# Binding a helix and strand surface on a monooxygenase

A phenylalanine projects from a helix of our target, an antibiotic biosynthesis monooxygenase from Alphaproteobacteria. Around it lie polar helical side chains, several greasy residues, and a loop that runs into a strand. The binder facing this surface is a 77-residue minibinder. All structures and binding changes described here are computed predictions, not measurements.

Target sequence: MPLTLLVLIPAKPGQGDALGEALKGLVAPTRAEAGNISYDAHRSNDNPDLFMMYETWESQAALDSHFQQPHMQAAMARLPELVEGELKLQGFTKIS

Starting binder: SKKELRKKKKVKALLKELKKALRKTKKRIKKGELNEQAQKMYQMHKAIYNTFKSGKATDPAALLVHVSFFKSFMAFQ

Predicted complex (target, then binder):
């Protein structure tokens, strides 16, 4: 079953540019993964330290594999240096 | 200091949250409800719990990221 994932990522104050570069670095490798449909990084217009990933995946298995990829493991290891606050993942099913 | 006491209190509260989430996840593993990747995520966060519990890691902001990620990730499983 295809799924949509929305991830809200709050950068440490003043670390917005660094987090943005790290997230942009994930785009090409993630789009090359089997089962990735889309992977788009967004920066909030109102809060330059807030980011959102919009992702679509062919299956839960594809998403689970994504979290085990070397590029994702490296990014997750850097989260404490770049992020301050709650990192939230929310799943959606497309209804249109 | 007052600042250091606040940090220790935050870590303690977050460890309580993480421990609860780990226990819930362990029950799901025992029931056969979680795949291999989810079980690896459980093991990683169990190690994170132990690192903060022992005092080897002390930053409550880092722990909040790990706890919020783990709870959100497991909600998808």
């Amino acid at each position: 079953m295809p799924l949509t994932l929305l991830v809200l990522i709050p950068a440490k104050p003043g670390q917005g540019d660094a987090l943005g570069e790290a997230l942009k670095g994930l785009v090409a490798p993630t789009r090359a993964e089997a089962g990735n449909i889309s992977y788009d990084a967004h920066r909030s217009n109102d809060n330059p330290d807030l980011f959102m990933m919009y992702e679509t995946w062919e299956s839960q298995a594809a998403l689970d594999s994504h979290f085990q990829q070397p590029h994702m493991q490296a990014a997750m290891a850097r989260l404490p240096e770049l992020v301050e606050g709650e990192l939230k993942l929310q799943g959606f099913t497309k209804i249109s | 200091s007052k600042k250091e006491l606040r940090k220790k209190k935050k870590v303690k509260a977050l460890l309580k949250e993480l421990k609860k989430a780990l226990r819930k996840t362990k029950k799901r593993i025992k029931k056969g409800e979680l795949n291999e990747q989810a079980q690896k995520m459980y093991q990683m966060h169990k190690a994170i719990y132990n690192t903060f519990k022992s005092g080897k890691a002390t930053d409550p902001a880092a722990l909040l990221v790990h706890v919020s990620f783990f709870k959100s990730f497991m909600a998808f499983q």

That phenylalanine is target Phe67. Binder helix 3 lies against it and extends along target residues 83 to 91, while binder helix 2 and the loop before it meet target Asp64 and Gln68. Each mutant is built on the current lead, the best design so far, and compared with it. We begin with the starting binder in that role.

## Helix 3 and the neighboring polar edge

The first mutant combines Leu64→Gln, Ser68→His, Phe73→Trp and Phe76→Leu. In the starting binder, Leu64 rests on target Gly85 and Glu86, and Ser68 meets Glu86 and hydrogen-bonds to the Leu87 backbone. Binder Phe73 touches target Phe67, and Phe76 covers target Leu5, Gln90 and Gly91. Put simply, these mutations are predicted to make the binder stick less tightly. The mutant cannot be placed reliably, and no single mutation can be blamed.

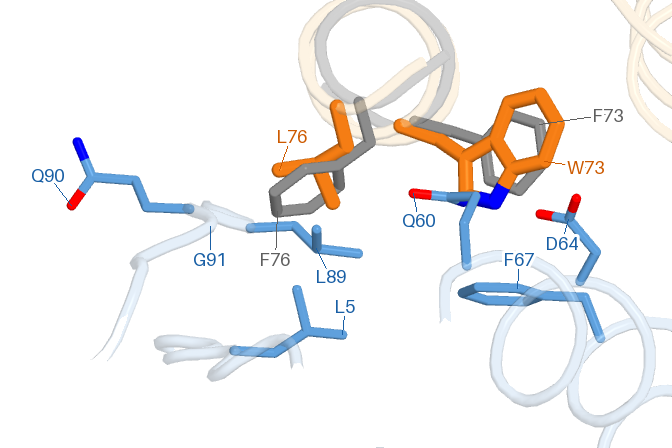
Binder Phe76→Leu and Phe73→Trp, with old side chains in gray, new ones in orange, and target residues including Leu5, Phe67 and Leu89 in blue. These views use one predicted model apiece and draw its polar contacts as dashes; a bond that most other predictions lack is treated as absent in the text.

Next come Gln37→Met and Ser72→Asn. Binder Gln37 lies against target Asp64 and Gln68, while Ser72 touches target Leu89 and hydrogen-bonds to its backbone. The predicted effect on binding, judged against the current lead, is neutral, and neither mutation is kept. Both replacements reproduce the old contacts, which probably explains the tie.

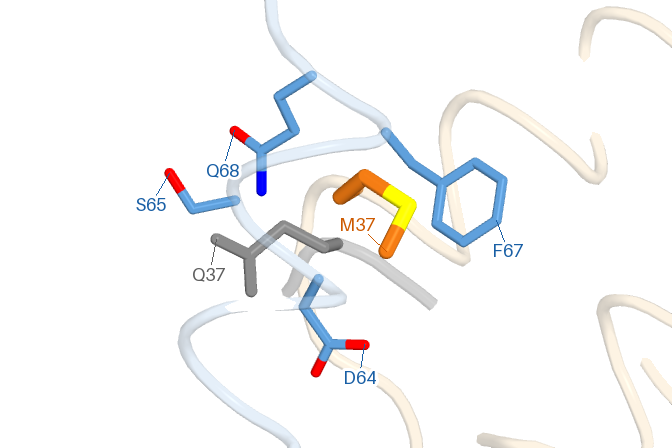
Binder Gln37→Met beside target Asp64, Ser65, Phe67 and Gln68.

Now consider Lys40→Arg, Ala62→Val, Leu64→Arg and Phe76→Tyr. Binder Lys40 and Ala62 only graze target Gln68 and Pro80, respectively, while Leu64 sits on the target loop and Phe76 on the strands. Grafting this set onto the current lead loosens its predicted grip. No dependable bound structure emerges, so the cause stays open.

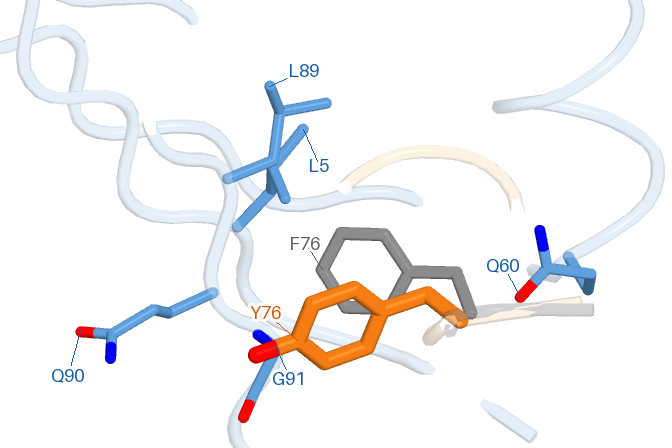
Binder Phe76→Tyr, laid onto the earlier design's pose, near target Leu5, Gln90 and Gly91.

Lys10→Arg alters a helix 1 residue with no lasting target contact, and its partner Asn35→Ser alters a loop residue that hydrogen-bonds to target Asp64. Predicted affinity shows no real departure from the current lead, which stays in place. Ser35 keeps the bond, and binder Met41 gains contact with target Phe67. A hydroxyl can apparently stand in for the amide as a donor.

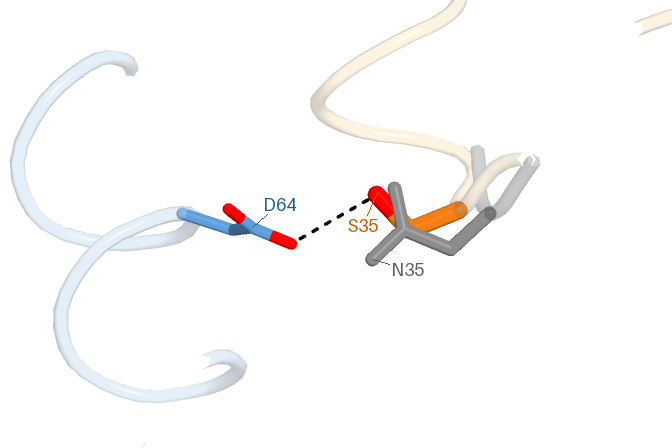
Binder Asn35→Ser beside target Asp64.

Asn35→His changes the same partner of target Asp64, this time with Phe76→Tyr over target Leu5, Gln90 and Gly91. Predicted binding is worse than that of the current lead. The bound geometry is uncertain. Tyrosine's hydroxyl may be awkward to bury, but the histidine could also be responsible.

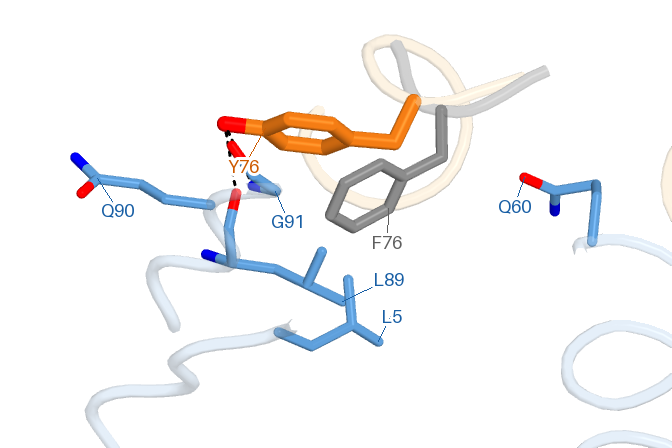
Binder Phe76→Tyr among target Leu5, Gln60, Leu89, Gln90 and Gly91.

Another mutant joins Phe76→Tyr, over the strands, to Ala62→Gln, Val65→Asn and Ser72→Glu. Binder Ala62 skims target Pro80, Val65 touches target Val83, and Ser72 bonds to the backbone of target Leu89. Put simply, this binder is expected to stick less tightly. Its placement is unresolved, though adding so much polarity to a largely greasy face is a plausible cost.

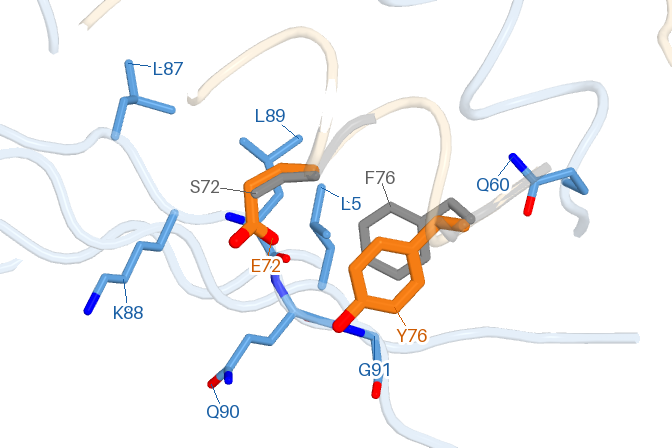
Binder Phe76→Tyr and Ser72→Glu, superimposed on the earlier design's pose, with target Leu5 and Leu87 through Gly91.

Gln37→Asp, on its own, shortens the helix 2 side chain lying against target Asp64 and Gln68. The predicted effect on binding is a large improvement, and this mutant becomes the current lead. Asp37 keeps both neighbors and adds a hydrogen bond from its backbone to Gln68. Binder Lys40, Met41 and Val65 also settle against target Gln68, Phe67 and Leu87, respectively. The shorter side chain may let the helix seat more closely. Notice that charge alone would argue against an aspartate beside Asp64.

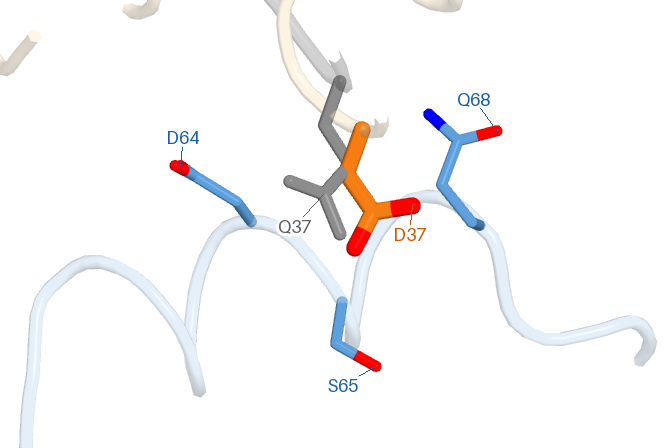
Binder Gln37→Asp with target Asp64, Ser65 and Gln68.

## The hydrophobic face of helix 3

With Asp37 in place, we turn to Val65→Trp and Ser68→Asp. Binder Val65 now nestles among target Pro80, Val83 and Leu87, and Ser68 touches target Glu86 and bonds to the Leu87 backbone. Grafting the pair onto the current lead greatly loosens its predicted grip. Without a trustworthy structure, we can only suspect crowding by tryptophan or repulsion between aspartate and Glu86.

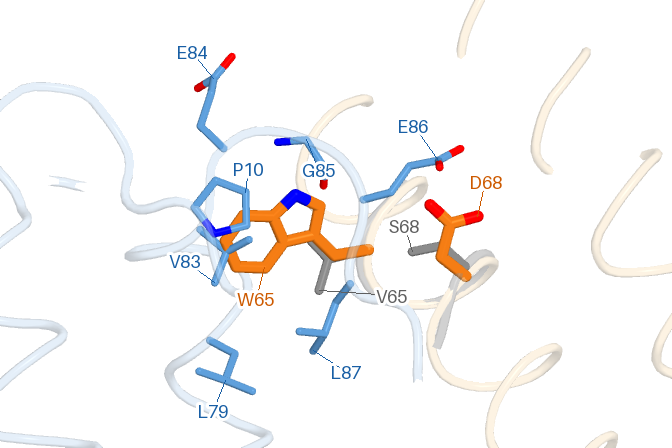
Binder Val65→Trp and Ser68→Asp, laid onto the earlier design's pose, near target Leu79 and Val83 through Leu87.

Ala62→Trp enlarges a residue that brushes target Pro80, while Phe76→Val shrinks one that now covers target Leu5, Leu89, Gln90 and Gly91. Computed affinity shows a steep decline from the current lead. The mutant has no well-defined placement. Valine may be too short to reach the strands, although the tryptophan cannot be excluded as a cause.

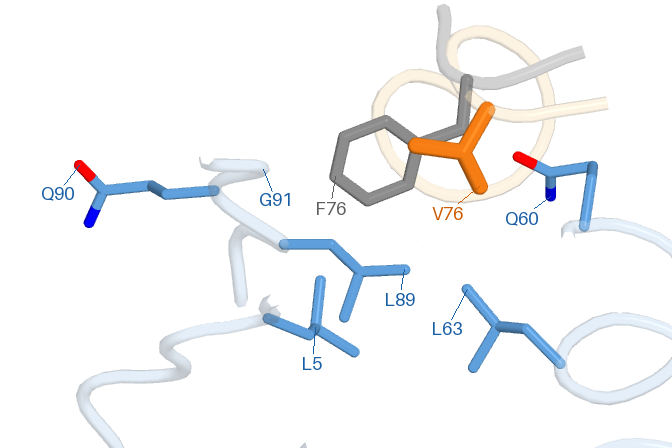
Binder Phe76→Val, set onto the earlier design's pose, near target Leu5, Leu63 and Leu89.

Phe76→Gln alone replaces the ring covering that same strand patch. Predicted binding is far worse than that of the current lead. The binder sits differently, and of its former partners position 76 retains only target Gln90. Because this mutation is isolated, it gives good grounds to infer that the patch needs a nonpolar side chain.

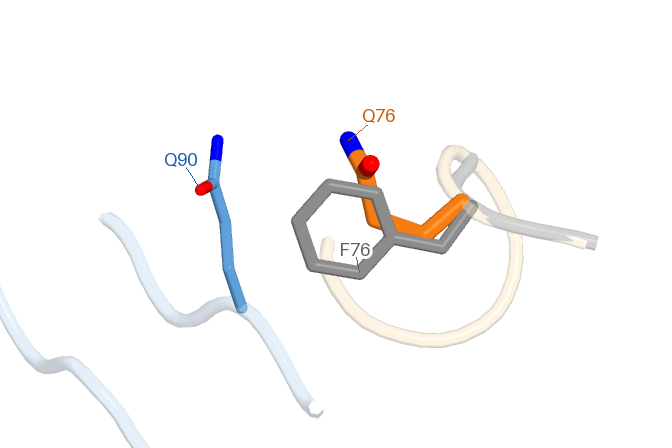
Binder Phe76→Gln beside target Gln90, with the old binder laid onto the new pose.

Val65→Trp also appears alone, at the position facing target Pro80, Val83 and Leu87. Put simply, it makes the modelled binder stick far less tightly. Tryptophan keeps those neighbors and reaches target Met76, while binder Ser68 and Phe76 gain contact with target Leu87 and Gln60, respectively. However, the backbone hydrogen bond between binder Phe69 and target Leu87 disappears, and binder Phe73 leaves target Leu89. The bulky ring probably wedges the helix out of its seat, so added contacts need not mean a better fit.

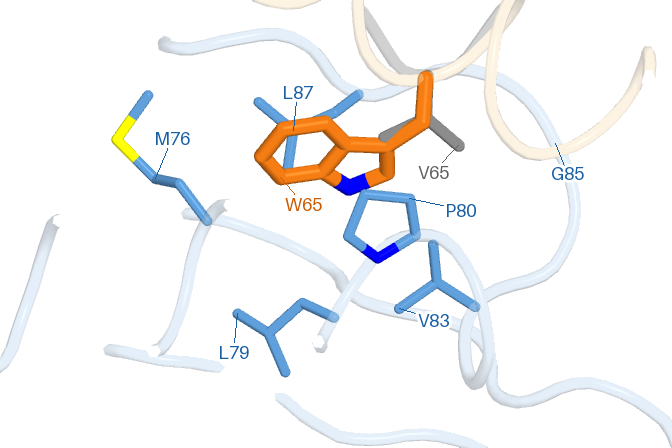
Binder Val65→Trp among target Met76, Pro80, Val83 and Leu87.

The next pair is Leu64→Glu and Phe69→His. Binder Leu64 lies on target Gly85 and Glu86, and Phe69 sits among target Phe67, Met76, Leu87 and Leu89. The predicted effect on binding is a large reduction. No reliable arrangement is found. An acid beside Glu86 and a polar ring in a greasy hollow could each contribute.

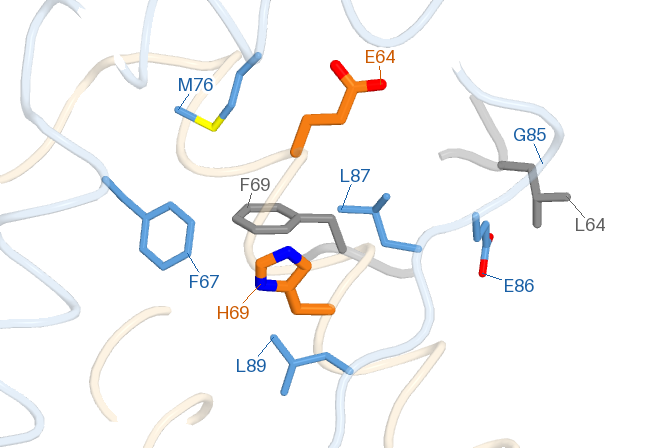
Binder Phe69→His and Leu64→Glu with target Phe67, Met76, Gly85, Glu86, Leu87 and Leu89.

Asp37→Ser, His66→Tyr, Ser72→Ala and Phe76→Leu span both contacting helices. The old residues meet, in order, target Asp64 and Gln68; Pro80; Lys88 and Leu89; and the strand patch. Grafting them onto the current lead loosens its predicted grip. Ser37 hydrogen-bonds to Gln68 and the Asp64 backbone, and Tyr66 stays on Pro80. Ala72 lacks serine's bond to Leu89, Leu76 misses Gly91, and the backbone bond from binder Phe69 to target Leu87 is lost. Several small losses may add up.

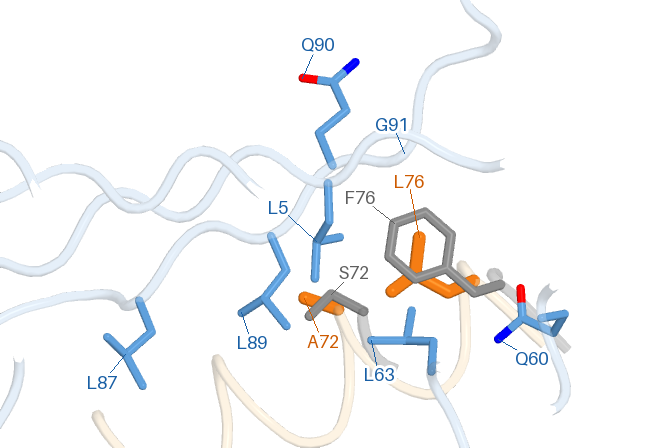
Binder Phe76→Leu and Ser72→Ala near target Leu5, Leu87, Leu89 and Gly91.

Leu64→Met exchanges one hydrophobic side chain for another against target Gly85 and Glu86. Predicted affinity declines sharply from the current lead. Methionine keeps the local contacts and binder Ala62 gains target Pro80, but binder Val65 loses target Leu87 and Phe73 loses target Leu89. Leucine's branched shape may help position the helix, though these changes hardly explain so large a drop.

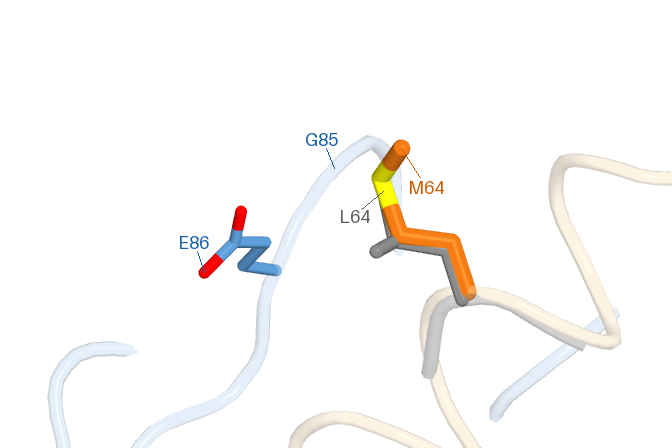
Binder Leu64→Met against target Gly85 and Glu86.

Phe69→Trp enlarges the ring lodged among target Phe67, Met76, Leu87 and Leu89. Computed binding is far worse than that of the current lead. The binder shifts, and tryptophan leaves Phe67 and Leu89 to lie against target Met76, Leu79, Pro80, Val83, Glu86 and Leu87. The original hollow seems unable to hold the larger ring.

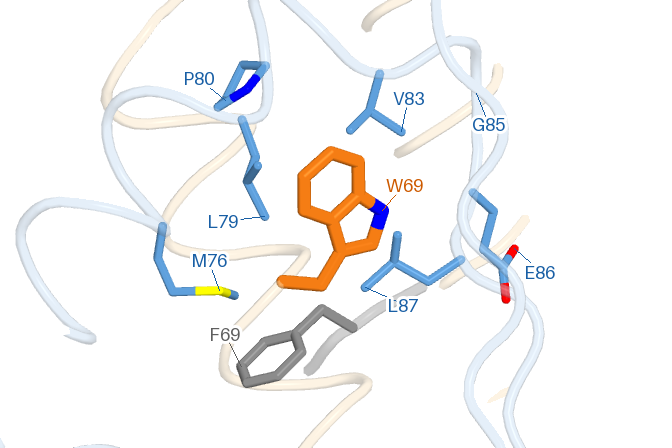
Binder Phe69→Trp with target Met76, Leu79, Pro80, Val83 and Leu87.

## Around the rim of the interface

Ala61→Asn changes a helix 3 residue with no persistent target contact, and Phe73→Tyr adds a hydroxyl to the ring touching target Phe67 and Leu89. Put simply, the pair is predicted to make the binder stick far more tightly, and both enter the current lead. Asn61 hydrogen-bonds to the backbone of target Val83 and Gly85 and rests against Glu84. Tyr73 preserves the ring contacts and bonds to target Asp64. Each seems to add a polar attachment while sparing the greasy center, but we cannot divide the credit.

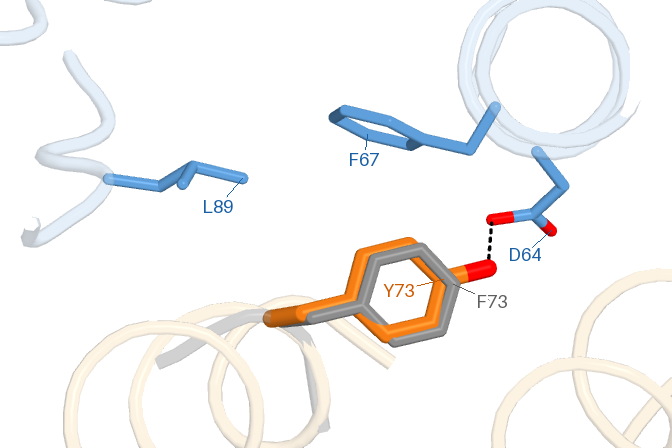
Binder Phe73→Tyr with target Asp64, Phe67 and Leu89.

Now take Lys30→Glu, Met44→Gln, Val65→Ile and Ser72→Pro. Binder Lys30 has no stable target partner, and Met44 only grazes target Gln73 and Met76. Val65 touches target Val83 and Leu87, while Ser72 meets target Lys88 and Leu89, bonding to the latter's backbone. The predicted effect on binding is an improvement, and all four are carried forward.

Gln44 hydrogen-bonds to target Gln68 and Gln73, Ile65 extends to target Leu79, and Glu30 remains uninvolved. Pro72 still touches Leu89 without serine's bond. The backbone bonds from binder Asp37 and Phe69 also lapse, and binder Ala62 replaces His66 against target Pro80. The new polar bonds and fuller packing plausibly outweigh the losses, though no mutation is isolated.

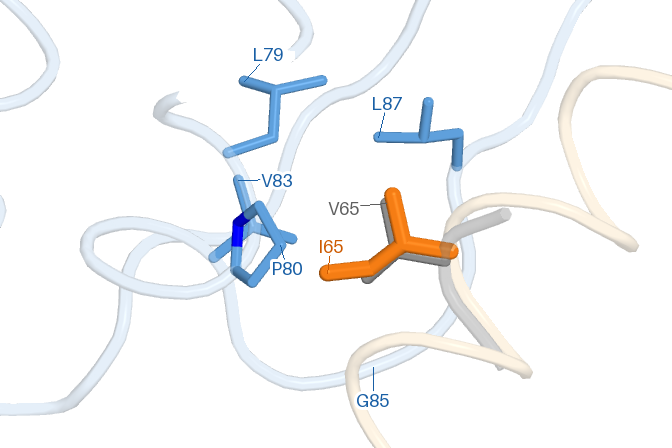
Binder Val65→Ile among target Leu79, Pro80, Val83 and Leu87.

Asn35→Ser returns by itself, again at the loop residue bonded to target Asp64. Grafting it onto the current lead leaves the predicted grip essentially unchanged, so Asn35 stays. Serine preserves the hydrogen bond, supporting the idea that either small donor serves here.

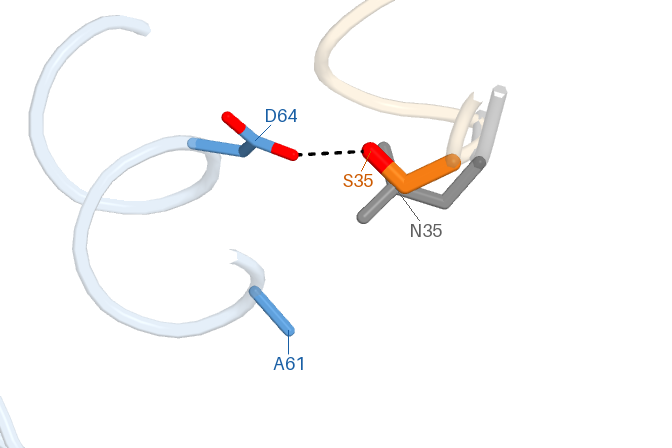
Binder Asn35→Ser near target Ala61 and Asp64.

Asn61→Glu replaces the residue bonded to the backbone of target Val83 and Gly85, and Phe76→Leu trims the side chain over the strand patch. Predicted affinity is about level with the current lead, and neither is adopted. Glu61 merely brushes Gly85, and Leu76 keeps only target Leu5 and Leu89. The contacts do not explain why these losses cost so little, but neither Asn61 nor a ring at position 76 appears essential in this background.

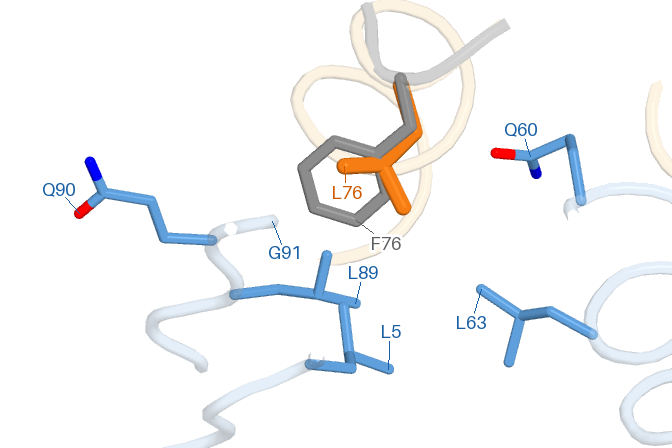
Binder Phe76→Leu near target Leu5, Leu89, Gln90 and Gly91.

## The interface as a whole

The highest-ranked design carries Lys30→Glu, Gln37→Asp, Met44→Gln, Ala61→Asn, Val65→Ile, Ser72→Pro and Phe73→Tyr. It is predicted to bind far better than the starting binder, and its interface is modelled with confidence.

Final binder: SKKELRKKKKVKALLKELKKALRKTKKRIEKGELNEDAQKMYQQHKAIYNTFKSGKATDPNALLIHVSFFKPYMAFQ

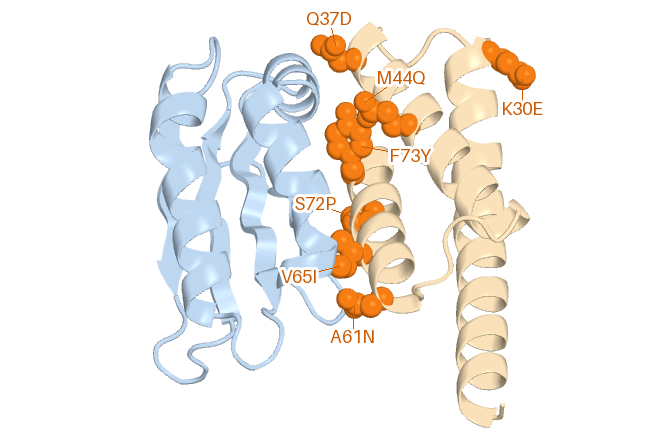
The whole final complex, with the target in pale blue, the binder in pale orange, and side chains that differ from the start as orange spheres.

The predictions favor a closely fitted hydrophobic face on binder helix 3. They prefer leucine at 64 against the target loop, valine or isoleucine at 65 against target Val83 and Leu87, and phenylalanine at 69 among target Phe67, Met76 and Leu89. Binder position 76 needs a sizable nonpolar side chain over target Leu5 and Leu89. Phenylalanine serves well, while leucine is tolerated in one combination and appears in two that rank lower.

Around that face, the predictions favor aspartate at binder position 37, the only improvement traced to a single mutation. They also favor designs with a small donor at 35 and tyrosine at 73 for target Asp64, and glutamine at 44 for target Gln68 and Gln73. Binder Asn61 and Ser68 bond to the target loop's backbone, although the Asn61 bonds appear dispensable, as does the one originally made by Ser72.

The clearest things to avoid in the binder are tryptophan at 65 or 69, methionine at 64 and glutamine at 76, each of which sharply lowers predicted binding on its own. Tyrosine or valine at 76 and charges at 64, 68 or 72 are also suspect, but that evidence comes only from combined mutations.